User: The target is a probable nicotinate-nucleotide adenylyltransferase from a Chloroflexota bacterium.

Target sequence: MNLSGKNNEKNLQISAYYGGTFDPLHNGHLSIIKNITESLLIRKVFLVPTGNPYMKRFSPIATPFQRLAMCKIGVTNKSVQIVDYEVNRPNPSYTIDTLDFLKKTQKESCIKYIVLGSDAFNELHLWKDYIQLVKSYHFIVIKRIGNKLNKNQTKINKLHIIKKLDDTNSSQIRNAIRLKKPINKYVSKEIEKYITKTNLYQ

Starting minibinder: GRVIRRRFNRGIVIYRDLPDGSQLIQVYINPEITDRQNEEVDDALYDSVNAYEDLGVAAARFMADLAAFDAADQ

Predicted structure:
């Protein structure tokens, strides 16, 4: 019998792309990864720390290598692959170009989802090859309390929205460190140790 | 956790509580529906998501809006 041959012909791992600065990686990032791998039938997540920024005004505080290191020490989920492609490039990377690289190098995976925050989603129309991205991928949007989602100009037929009722963000963590407040509620023990060892965010 | 699933002429909306206390909203829109219906459904979806923090209230509001759009389009 045709035991799902037409529907599962290639047996590719349905995967998600999760890009960000991760400055630092925190428990909010980890909970999102857990949610999408356990609740959305996504077998693999490519976690992609950004490399060098396009604009110095919005530069991350930790270096690209430090942010990559925090991703590697802070993520224990076997469904996650930490991707160093953008960190290893001298120039800023566009999401579409990183996805093209992953498509060529990760032939066992079928990347169908892009994970992004509500602020990034509201500016999705400014991304390189925006129309192609919307046609080729589905979006998982992380919505925090108080943030608004704007509809995109291009029609989206499939959308997953994760509403966080109590959001942690990297900026609040960096500010807590500057003010000498504890951060153990917001980051893993491994990440806290790394931040202390490297004297980050003082 | 709590799961609310609703079907409409234009698609399916599934609302779920996640184990960590966050909420998941899954929206699937039928691409063969007319352009005017798509615009109005998108507006209703984003209004419902932005206006309500309780999943049951958001689902009820969105369902009412979708039913109105379906009736108007018929």
């Amino acid at each position: 019998m045709n035991l799902s041959g037409k529907n599962n012909e290639k047996n590719l791992q349905i995967s998600a792309y999760y890009g960000g600065t991760f400055d630092p990686l925190h428990n909010g990032h980890l909970s999102i990864i857990k949610n999408i791998t356990e609740s959305l039938l996504i077998r693999k997540v490519f976690l992609v720390p950004t490399g060098n920024p396009y604009m110095k005004r919005f530069s991350p505080i930790a270096t690209p290598f430090q942010r990559l290191a925090m991703c590697k020490i802070g993520v224990t989920n076997k469904s996650v692959q930490i991707v160093d492609y953008e960190v290893n490039r001298p120039n800023p990377s566009y999401t579409i170009d990183t996805l093209d690289f992953l498509k060529k190098t990760q032939k066992e995976s079928c990347i169908k989802y892009i994970v992004l925050g509500s602020d990034a989603f509201n500016e999705l129309h400014l991304w390189k090859d925006y129309i192609q991205l919307v046609k080729s991928y589905h979006f998982i949007v992380i919505k925090r309390i108080g943030n608004k989602l704007n509809k995109n100009q291009t029609k989206i037929n499939k959308l997953h929205i994760i509403k966080k009722l109590d959001d942690t963000n990297s900026s609040q963590i960096r500010n807590a460190i500057r003010l000498k407040k504890p951060i153990n509620k917001y980051v893993s023990k491994e990440i806290e140790k790394y931040i202390t060892k490297t004297n980050l965010y003082q | 956790g709590r799961v609310i699933r609703r079907r409409f002429n234009r698609g399916i909306v599934i609302y779920r509580d996640l184990p960590d206390g966050s909420q998941l909203i899954q929206v699937y829109i039928n691409p063969e529906i007319t352009d005017r219906q798509n615009e109005e459904v998108d507006d209703a979806l984003y209004d419902s998501v932005n206006a309500y923090e309780d999943l049951g209230v958001a689902a009820a509001r969105f369902m009412a809006d979708l039913a109105a759009f379906d009736a108007a389009d018929q």

Model: All structures and binding effects here are computed predictions, not measurements.

User: The binder's Gln26, in its third strand, rests against the target's His160. How does p.Gln26Asn look for binding?

Model: Unremarkable, with predicted binding about the same. The shorter amide hydrogen-bonds to His160, while the binder's Tyr46 loses touch with the target's Phe121. One contact seems to substitute for another, and the starting sequence remains the working design.

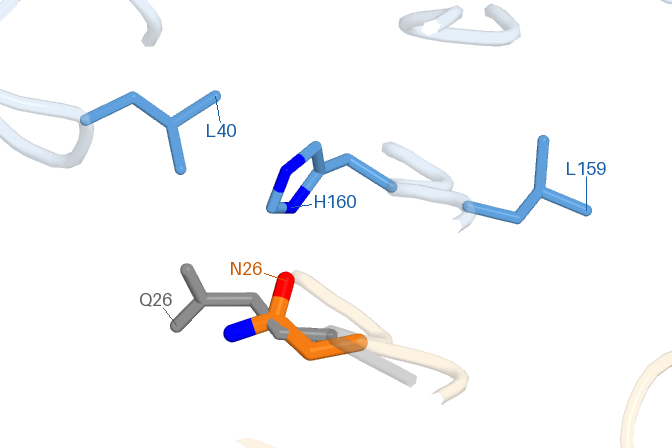
The p.Gln26Asn site with target Leu40, Leu159 and His160; in the close-ups, old side chains are gray, new ones orange and target residues blue. Here and below, any dashes link polar atoms that lie close in one sampled model; the text follows the consensus of the predictions, so the two can differ.

User: Leu18, in the binder's second strand, packs against target Asn35. Nearby, the binder's loop residue Asp20 hydrogen-bonds to Asn35 and forms a salt bridge with target Lys164. Does p.Leu18Met/p.Asp20Asn make a better binder?

Model: No, a worse one in the prediction, with no reliable placement on the target. Asparagine lacks the charge for the salt bridge, and methionine is more flexible than leucine. Either could be responsible.

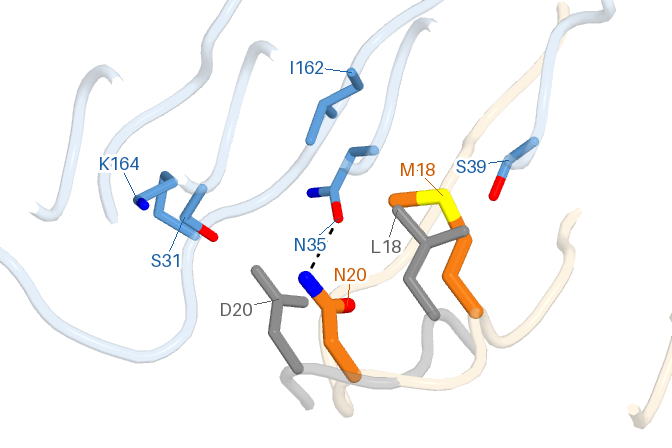
The changes p.Leu18Met/p.Asp20Asn, with target Asn35 and Lys164.

User: What's the verdict on p.Leu18Val alone, at that same contact with target Asn35?

Model: Unfavourable, with weaker predicted binding and an uncertain pose. Valine is shorter and branches nearer the backbone, so leucine's shape may be what fits against this target helix.

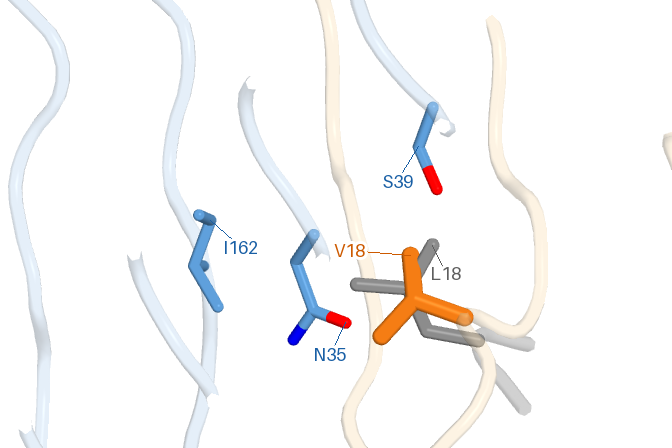
The p.Leu18Val site with target Asn35, Ser39 and Ile162.

User: The binder's Ile29, in the third strand, pairs backbones with target Asn157 and packs against it. Tyr46, in the binder's first helix, lies against target Phe121, Leu149, Asn150 and Lys151. Weaker or stronger with p.Ile29Asn/p.Tyr46Glu?

Model: Weaker, as modelled, and no dependable complex emerges. Both changes replace large nonpolar surfaces with polar groups, which probably costs packing, but their effects can't be separated.

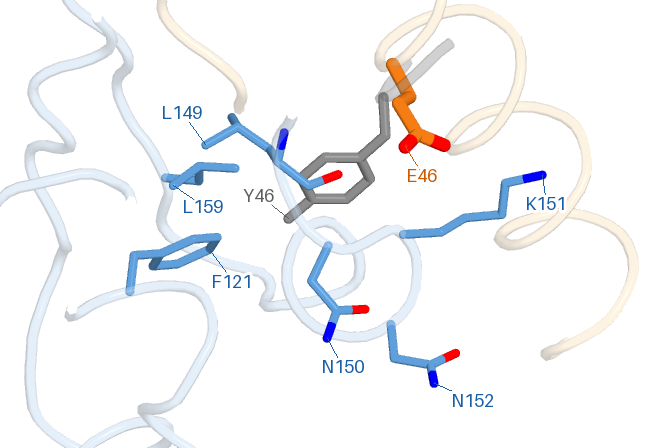
The p.Tyr46Glu site with target Phe121, Leu149, Asn150 and Lys151.

User: Besides Leu18 on target Asn35, the binder has Glu39 in its first helix, grazing target Lys151. If we make p.Leu18Val/p.Glu39Asp, do we lose affinity?

Model: Yes, predicted affinity falls, and the pose is unresolved. The valine is unfavourable by itself, so it could account for the loss. Shortening the acid at position 39 brings no evident rescue.

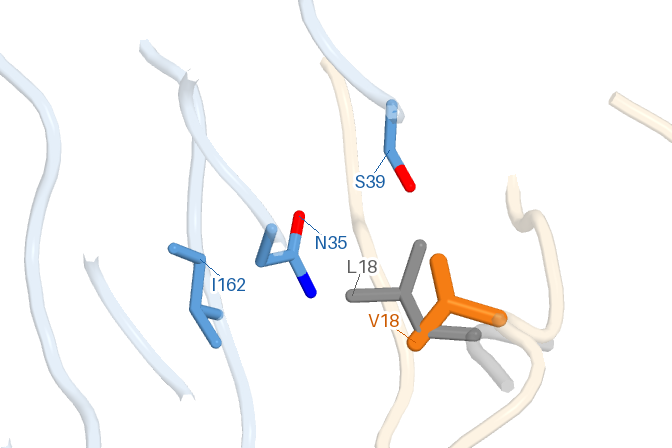
The p.Leu18Val site in this double mutant, with target Asn35, Ser39 and Ile162.

User: The binder's Asp20 engages target Asn35 and Lys164, and its Val49, in the first helix, packs against target Lys143 and Ile161. How does p.Asp20Ser/p.Val49Gln look?

Model: Very poor; predicted binding deteriorates sharply, leaving no trustworthy pose. Serine gives up the charge, and glutamine puts a longer, polar group beside the target's nonpolar Ile161. Both are plausible costs.

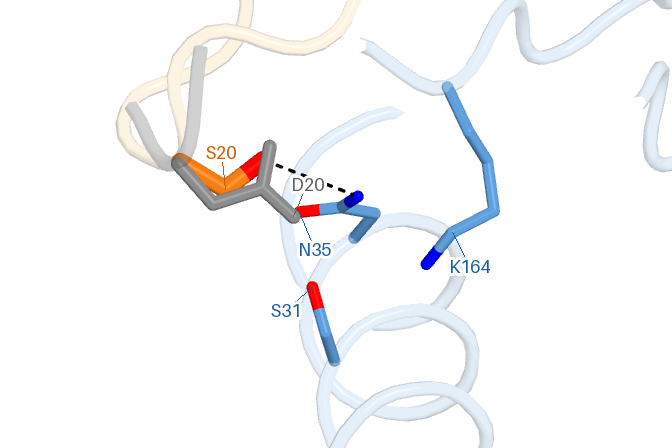
The p.Asp20Ser site with target Ser31, Asn35 and Lys164.

User: Does p.Tyr46Gln alone make a better binder, at the spot where the ring meets target Phe121 and Leu149 through Lys151?

Model: No, it is predicted to be worse, and its position on the target is unclear. This single change shows that the tyrosine matters. Glutamine can hydrogen-bond, but probably can't replace a broad aromatic face against that partly nonpolar patch.

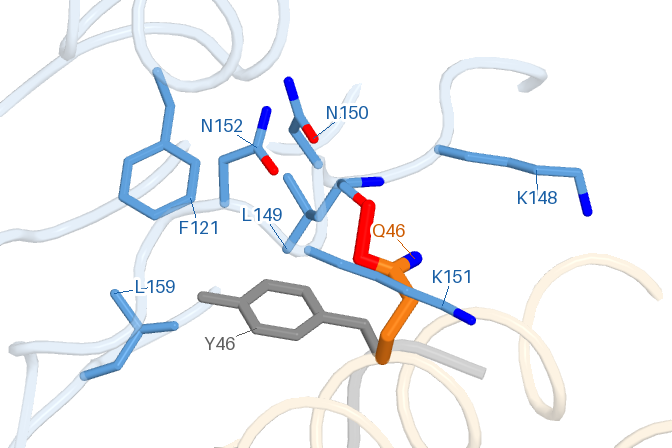
The p.Tyr46Gln site with target Phe121, Leu149, Asn150 and Lys151.

User: What's the verdict on p.Asp20Ala/p.Tyr46Lys, which alters both the binder's link to target Asn35 and Lys164 and its ring on that patch?

Model: Unfavourable: computed binding is weaker, without a settled pose. Alanine can't form the salt bridge, and lysine replaces the ring with a positive charge near target Lys151. Asp20 has only changed alongside other residues, so its own importance remains uncertain.

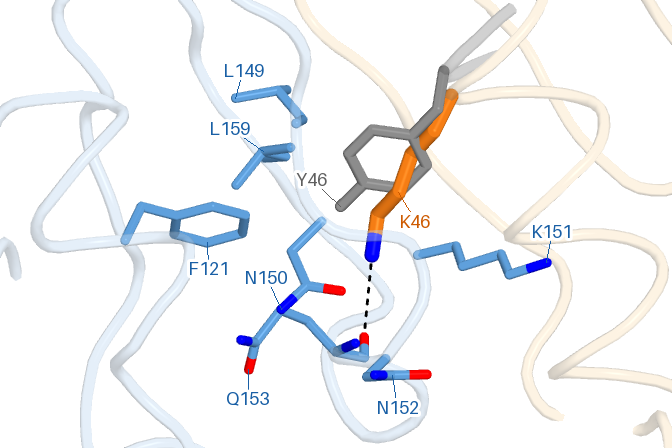
The p.Tyr46Lys site with target Phe121, Leu149 and Lys151.

User: Asp43, in the binder's first helix, forms a salt bridge with target Lys151. Weaker or stronger with p.Asp43Ala?

Model: Much stronger in the prediction, and this mutant becomes the working design. Ala43 only brushes Lys151. Elsewhere, the backbones of binder Pro31 and Ile33 gain hydrogen bonds to target Lys155, and that of binder Val49 to target Lys163, though binder Tyr46 leaves target Phe121.

The local contact doesn't explain the gain. Alanine favours helices far more than aspartate does and removes a charge from an acidic stretch, so it may steady the helix.

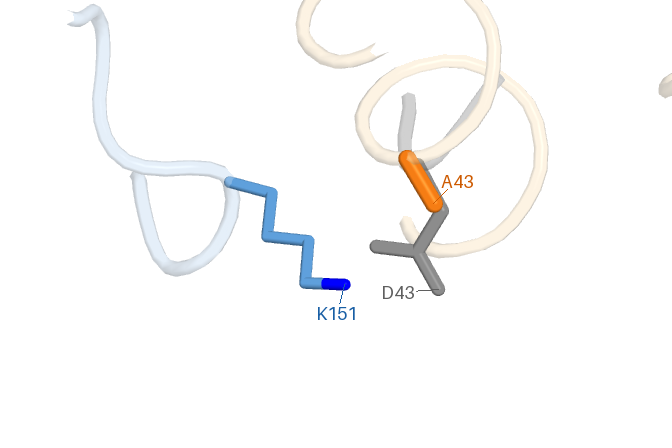
The p.Asp43Ala site with target Lys151.

User: Now the binder's Arg16, in the second strand, just reaches target Ser39, and its Gln23, in the third, pairs backbones with target Lys163. If we add p.Arg16Asn/p.Gln23Trp, do we lose affinity?

Model: Yes, predicted affinity falls. Asn16 has no lasting contact, while Trp23 keeps the backbone bond and leans on Lys163. Some contacts appear elsewhere, including binder Asp35 with target Lys155, but binder Ile25 and Tyr28 lose their packing on target Lys163 and Lys158. The bulky ring may crowd out its neighbour Ile25, although neither change is tested alone.

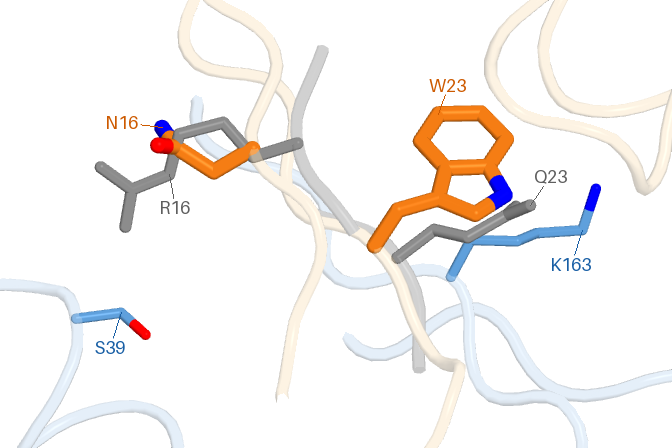
The changes p.Arg16Asn/p.Gln23Trp, with target Ser39 and Lys163.

User: Back at the binder's Gln26, resting on target His160, how does p.Gln26Glu look?

Model: Unremarkable, with modelled binding essentially unchanged. Glu26 touches target Leu40 as well as His160. Binder Leu18 and Leu24 gain packing on target Ile162, but binder Asp20 and Ser22 lose their bonds to target Lys164. Position 26 appears tolerant of similar polar residues, and the working design keeps glutamine.

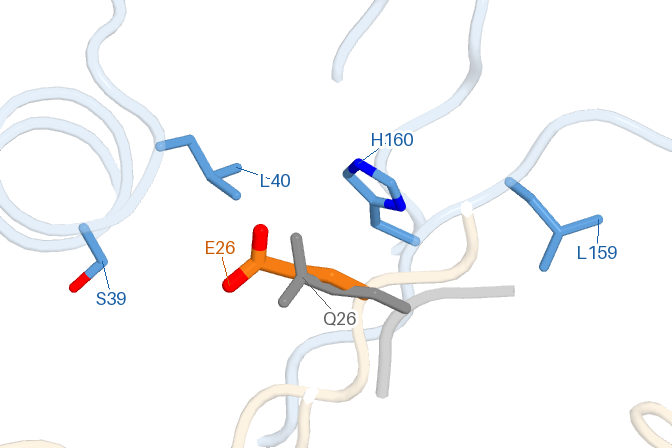
The p.Gln26Glu site with target Leu40 and His160.

User: Asn50, in the binder's first helix, packs against target Lys148 and hydrogen-bonds to the backbone of target Leu149. Does p.Asn50Trp make a better binder?

Model: No, a far worse one by prediction, with no credible docking. A small amide suits bonding to an exposed loop backbone. Tryptophan probably loses that bond and is too large for the space.

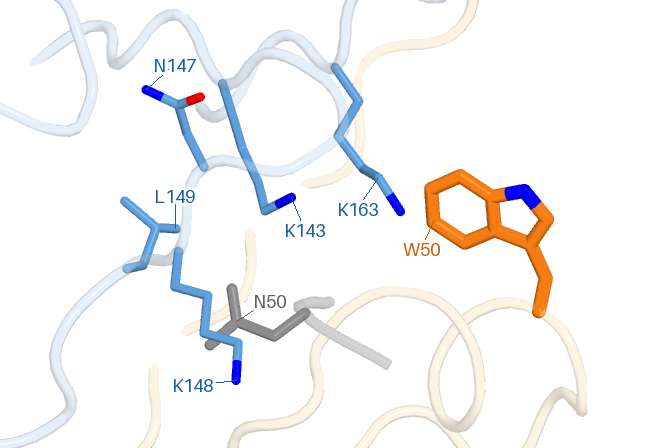
The p.Asn50Trp mutant laid onto the working design's pose, with target Lys143, Lys148 and Leu149.

User: The binder's Ile25, in the third strand, pairs backbones with target Ile161 and packs against target Lys163. What's the verdict on p.Ile25Phe?

Model: Strongly unfavourable: predicted binding is much weaker, and the pose becomes unreliable. Phenylalanine is also hydrophobic, so the likely problem is a rigid, larger ring disturbing the paired strands or the binder's own packing.

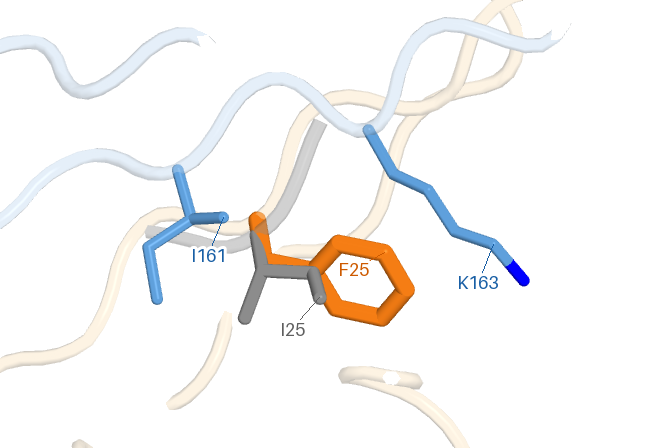
The p.Ile25Phe site with target Ile161 and Lys163.

User: Asp42, in the binder's first helix, makes only glancing contact with target Thr154. Weaker or stronger with p.Asp42Ser?

Model: Neither, as modelled. Ser42 skims target Thr154 and Ile156, and contacts elsewhere shuffle without net benefit. The acid seems dispensable, and serine offers little surface in its place. The working design stays as it is.

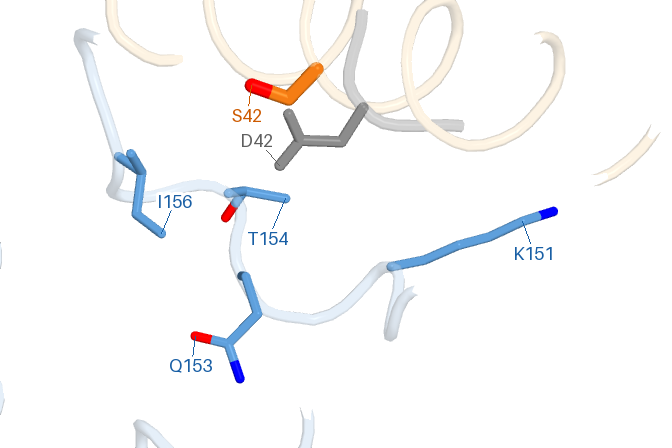
The p.Asp42Ser site with target Thr154 and Ile156.

User: Take both positions, binder Ile25 beside target Ile161 and Lys163, and binder Asp42 near target Thr154. If we make p.Ile25Leu/p.Asp42Trp, do we lose affinity?

Model: No, we gain it in the prediction, and both changes join p.Asp43Ala in the working design. Leu25 keeps the backbone bond to Ile161 but no longer packs on Lys163. Trp42 spreads across target Thr154, Ile156, Asn157 and Leu159. Binder Asn38 and Tyr46 gain hydrogen bonds to the target backbone at Thr154 and Gln153, and Tyr46 regains target Phe121. The bonds from binder Pro31 and Ile33 to target Lys155 disappear.

The large ring plausibly covers nonpolar surface that aspartate leaves unused, but the gain belongs to the pair, since neither change is isolated.

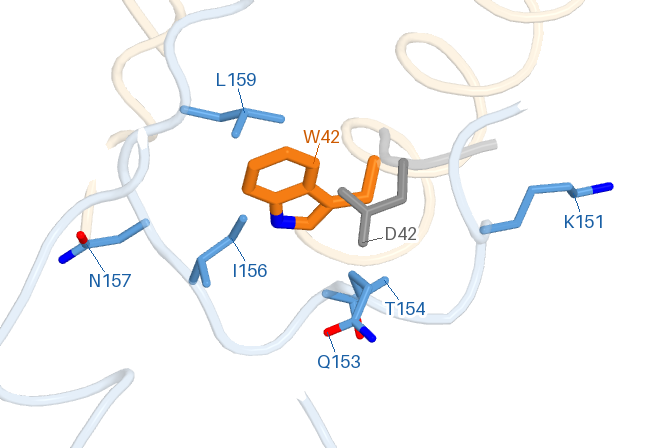
The p.Asp42Trp site with target Thr154, Ile156, Asn157 and Leu159.

User: Leu55, in the binder's second helix, packs against target Ile161. How does p.Leu55Ala look?

Model: Unremarkable; computed binding holds about level. Ala55 leaves Ile161 and only grazes target Lys163. Binder Glu53 loses its salt bridge to target Lys143, while binder Arg16 gains a hydrogen bond to the backbone of target Ser39 and binder Trp42 reaches target Lys158. Leucine's contact seems nonessential, but the working design retains it.

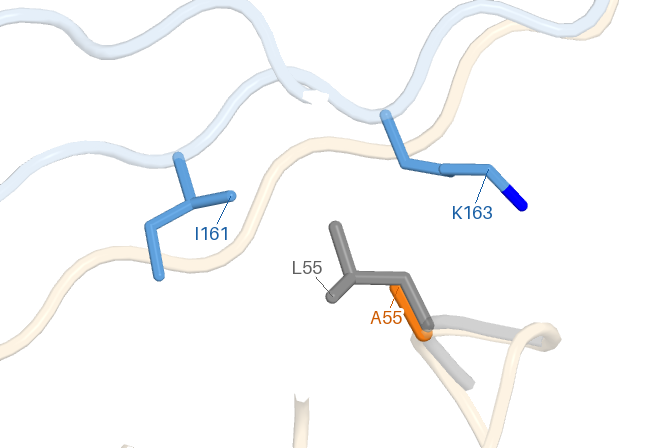
The p.Leu55Ala site with target Ile161 and Lys163.

User: The binder's Trp42 covers target Thr154, Ile156, Asn157 and Leu159. Its loop residue Glu53 forms a salt bridge with target Lys143, packs against Ile145, and hydrogen-bonds to the backbone of Gly146 and, through its own backbone, to Lys163. Does p.Trp42Leu/p.Glu53Asp make a better binder?

Model: No, it's predicted to be about the same, so neither change is kept. Leu42 still packs on Thr154 and Ile156, and the shorter Asp53 retains only the bond to Lys163. Binder Asn38 trades its bond to target Thr154 for bonds to Lys155, Ile156 and Asn157, which may compensate. Tryptophan's full reach apparently isn't required.

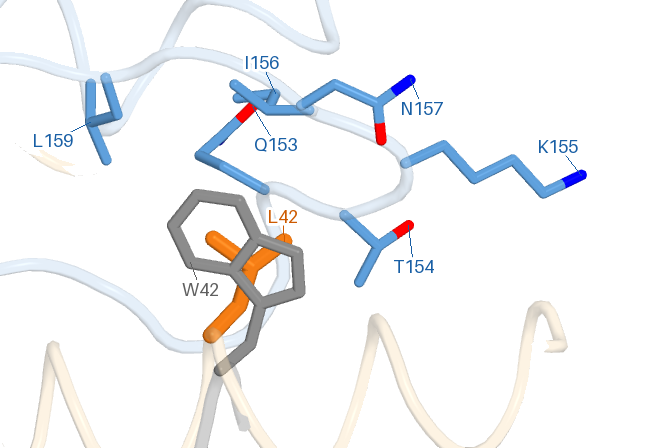
The p.Trp42Leu site with target Thr154, Ile156, Asn157 and Leu159.

User: Which design comes out best, and what does this target want from a binder?

Model: The best carries p.Ile25Leu/p.Asp42Trp/p.Asp43Ala. It is predicted to bind far better than the start, with a confidently modelled interface.

Final sequence: GRVIRRRFNRGIVIYRDLPDGSQLLQVYINPEITDRQNEEVWAALYDSVNAYEDLGVAAARFMADLAAFDAADQ

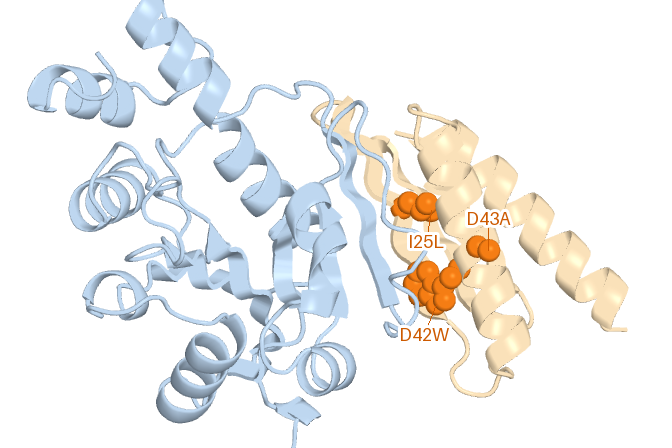
The whole final complex, with the target pale blue, the binder pale orange and the side chains that differ from the start as orange spheres.

The predictions favour a binder strand that pairs through residues 23, 25, 27 and 29 with the target's Lys163, Ile161, Leu159 and Asn157. Binder position 25 suits leucine or isoleucine, while 26 accepts glutamine, asparagine or glutamate. Beside that strand, they favour keeping binder Leu18 against target Asn35 and, less certainly, an acid at 20 facing target Lys164.

On the binder's first helix, they favour Tyr46 against target Phe121 and Leu149, and the small amide of Asn50 at the target's loop backbone. Alanine is preferred at 43 despite the lost salt bridge. A hydrophobic residue at 42, facing target Thr154 and Ile156, looks useful, though that evidence comes from combined changes. The side-chain contacts of binder Glu53 and Leu55 appear less critical.

The changes to avoid, on these predictions, are phenylalanine at binder position 25, tryptophan at 50, valine at 18, and a flexible polar side chain in place of the ring at 46.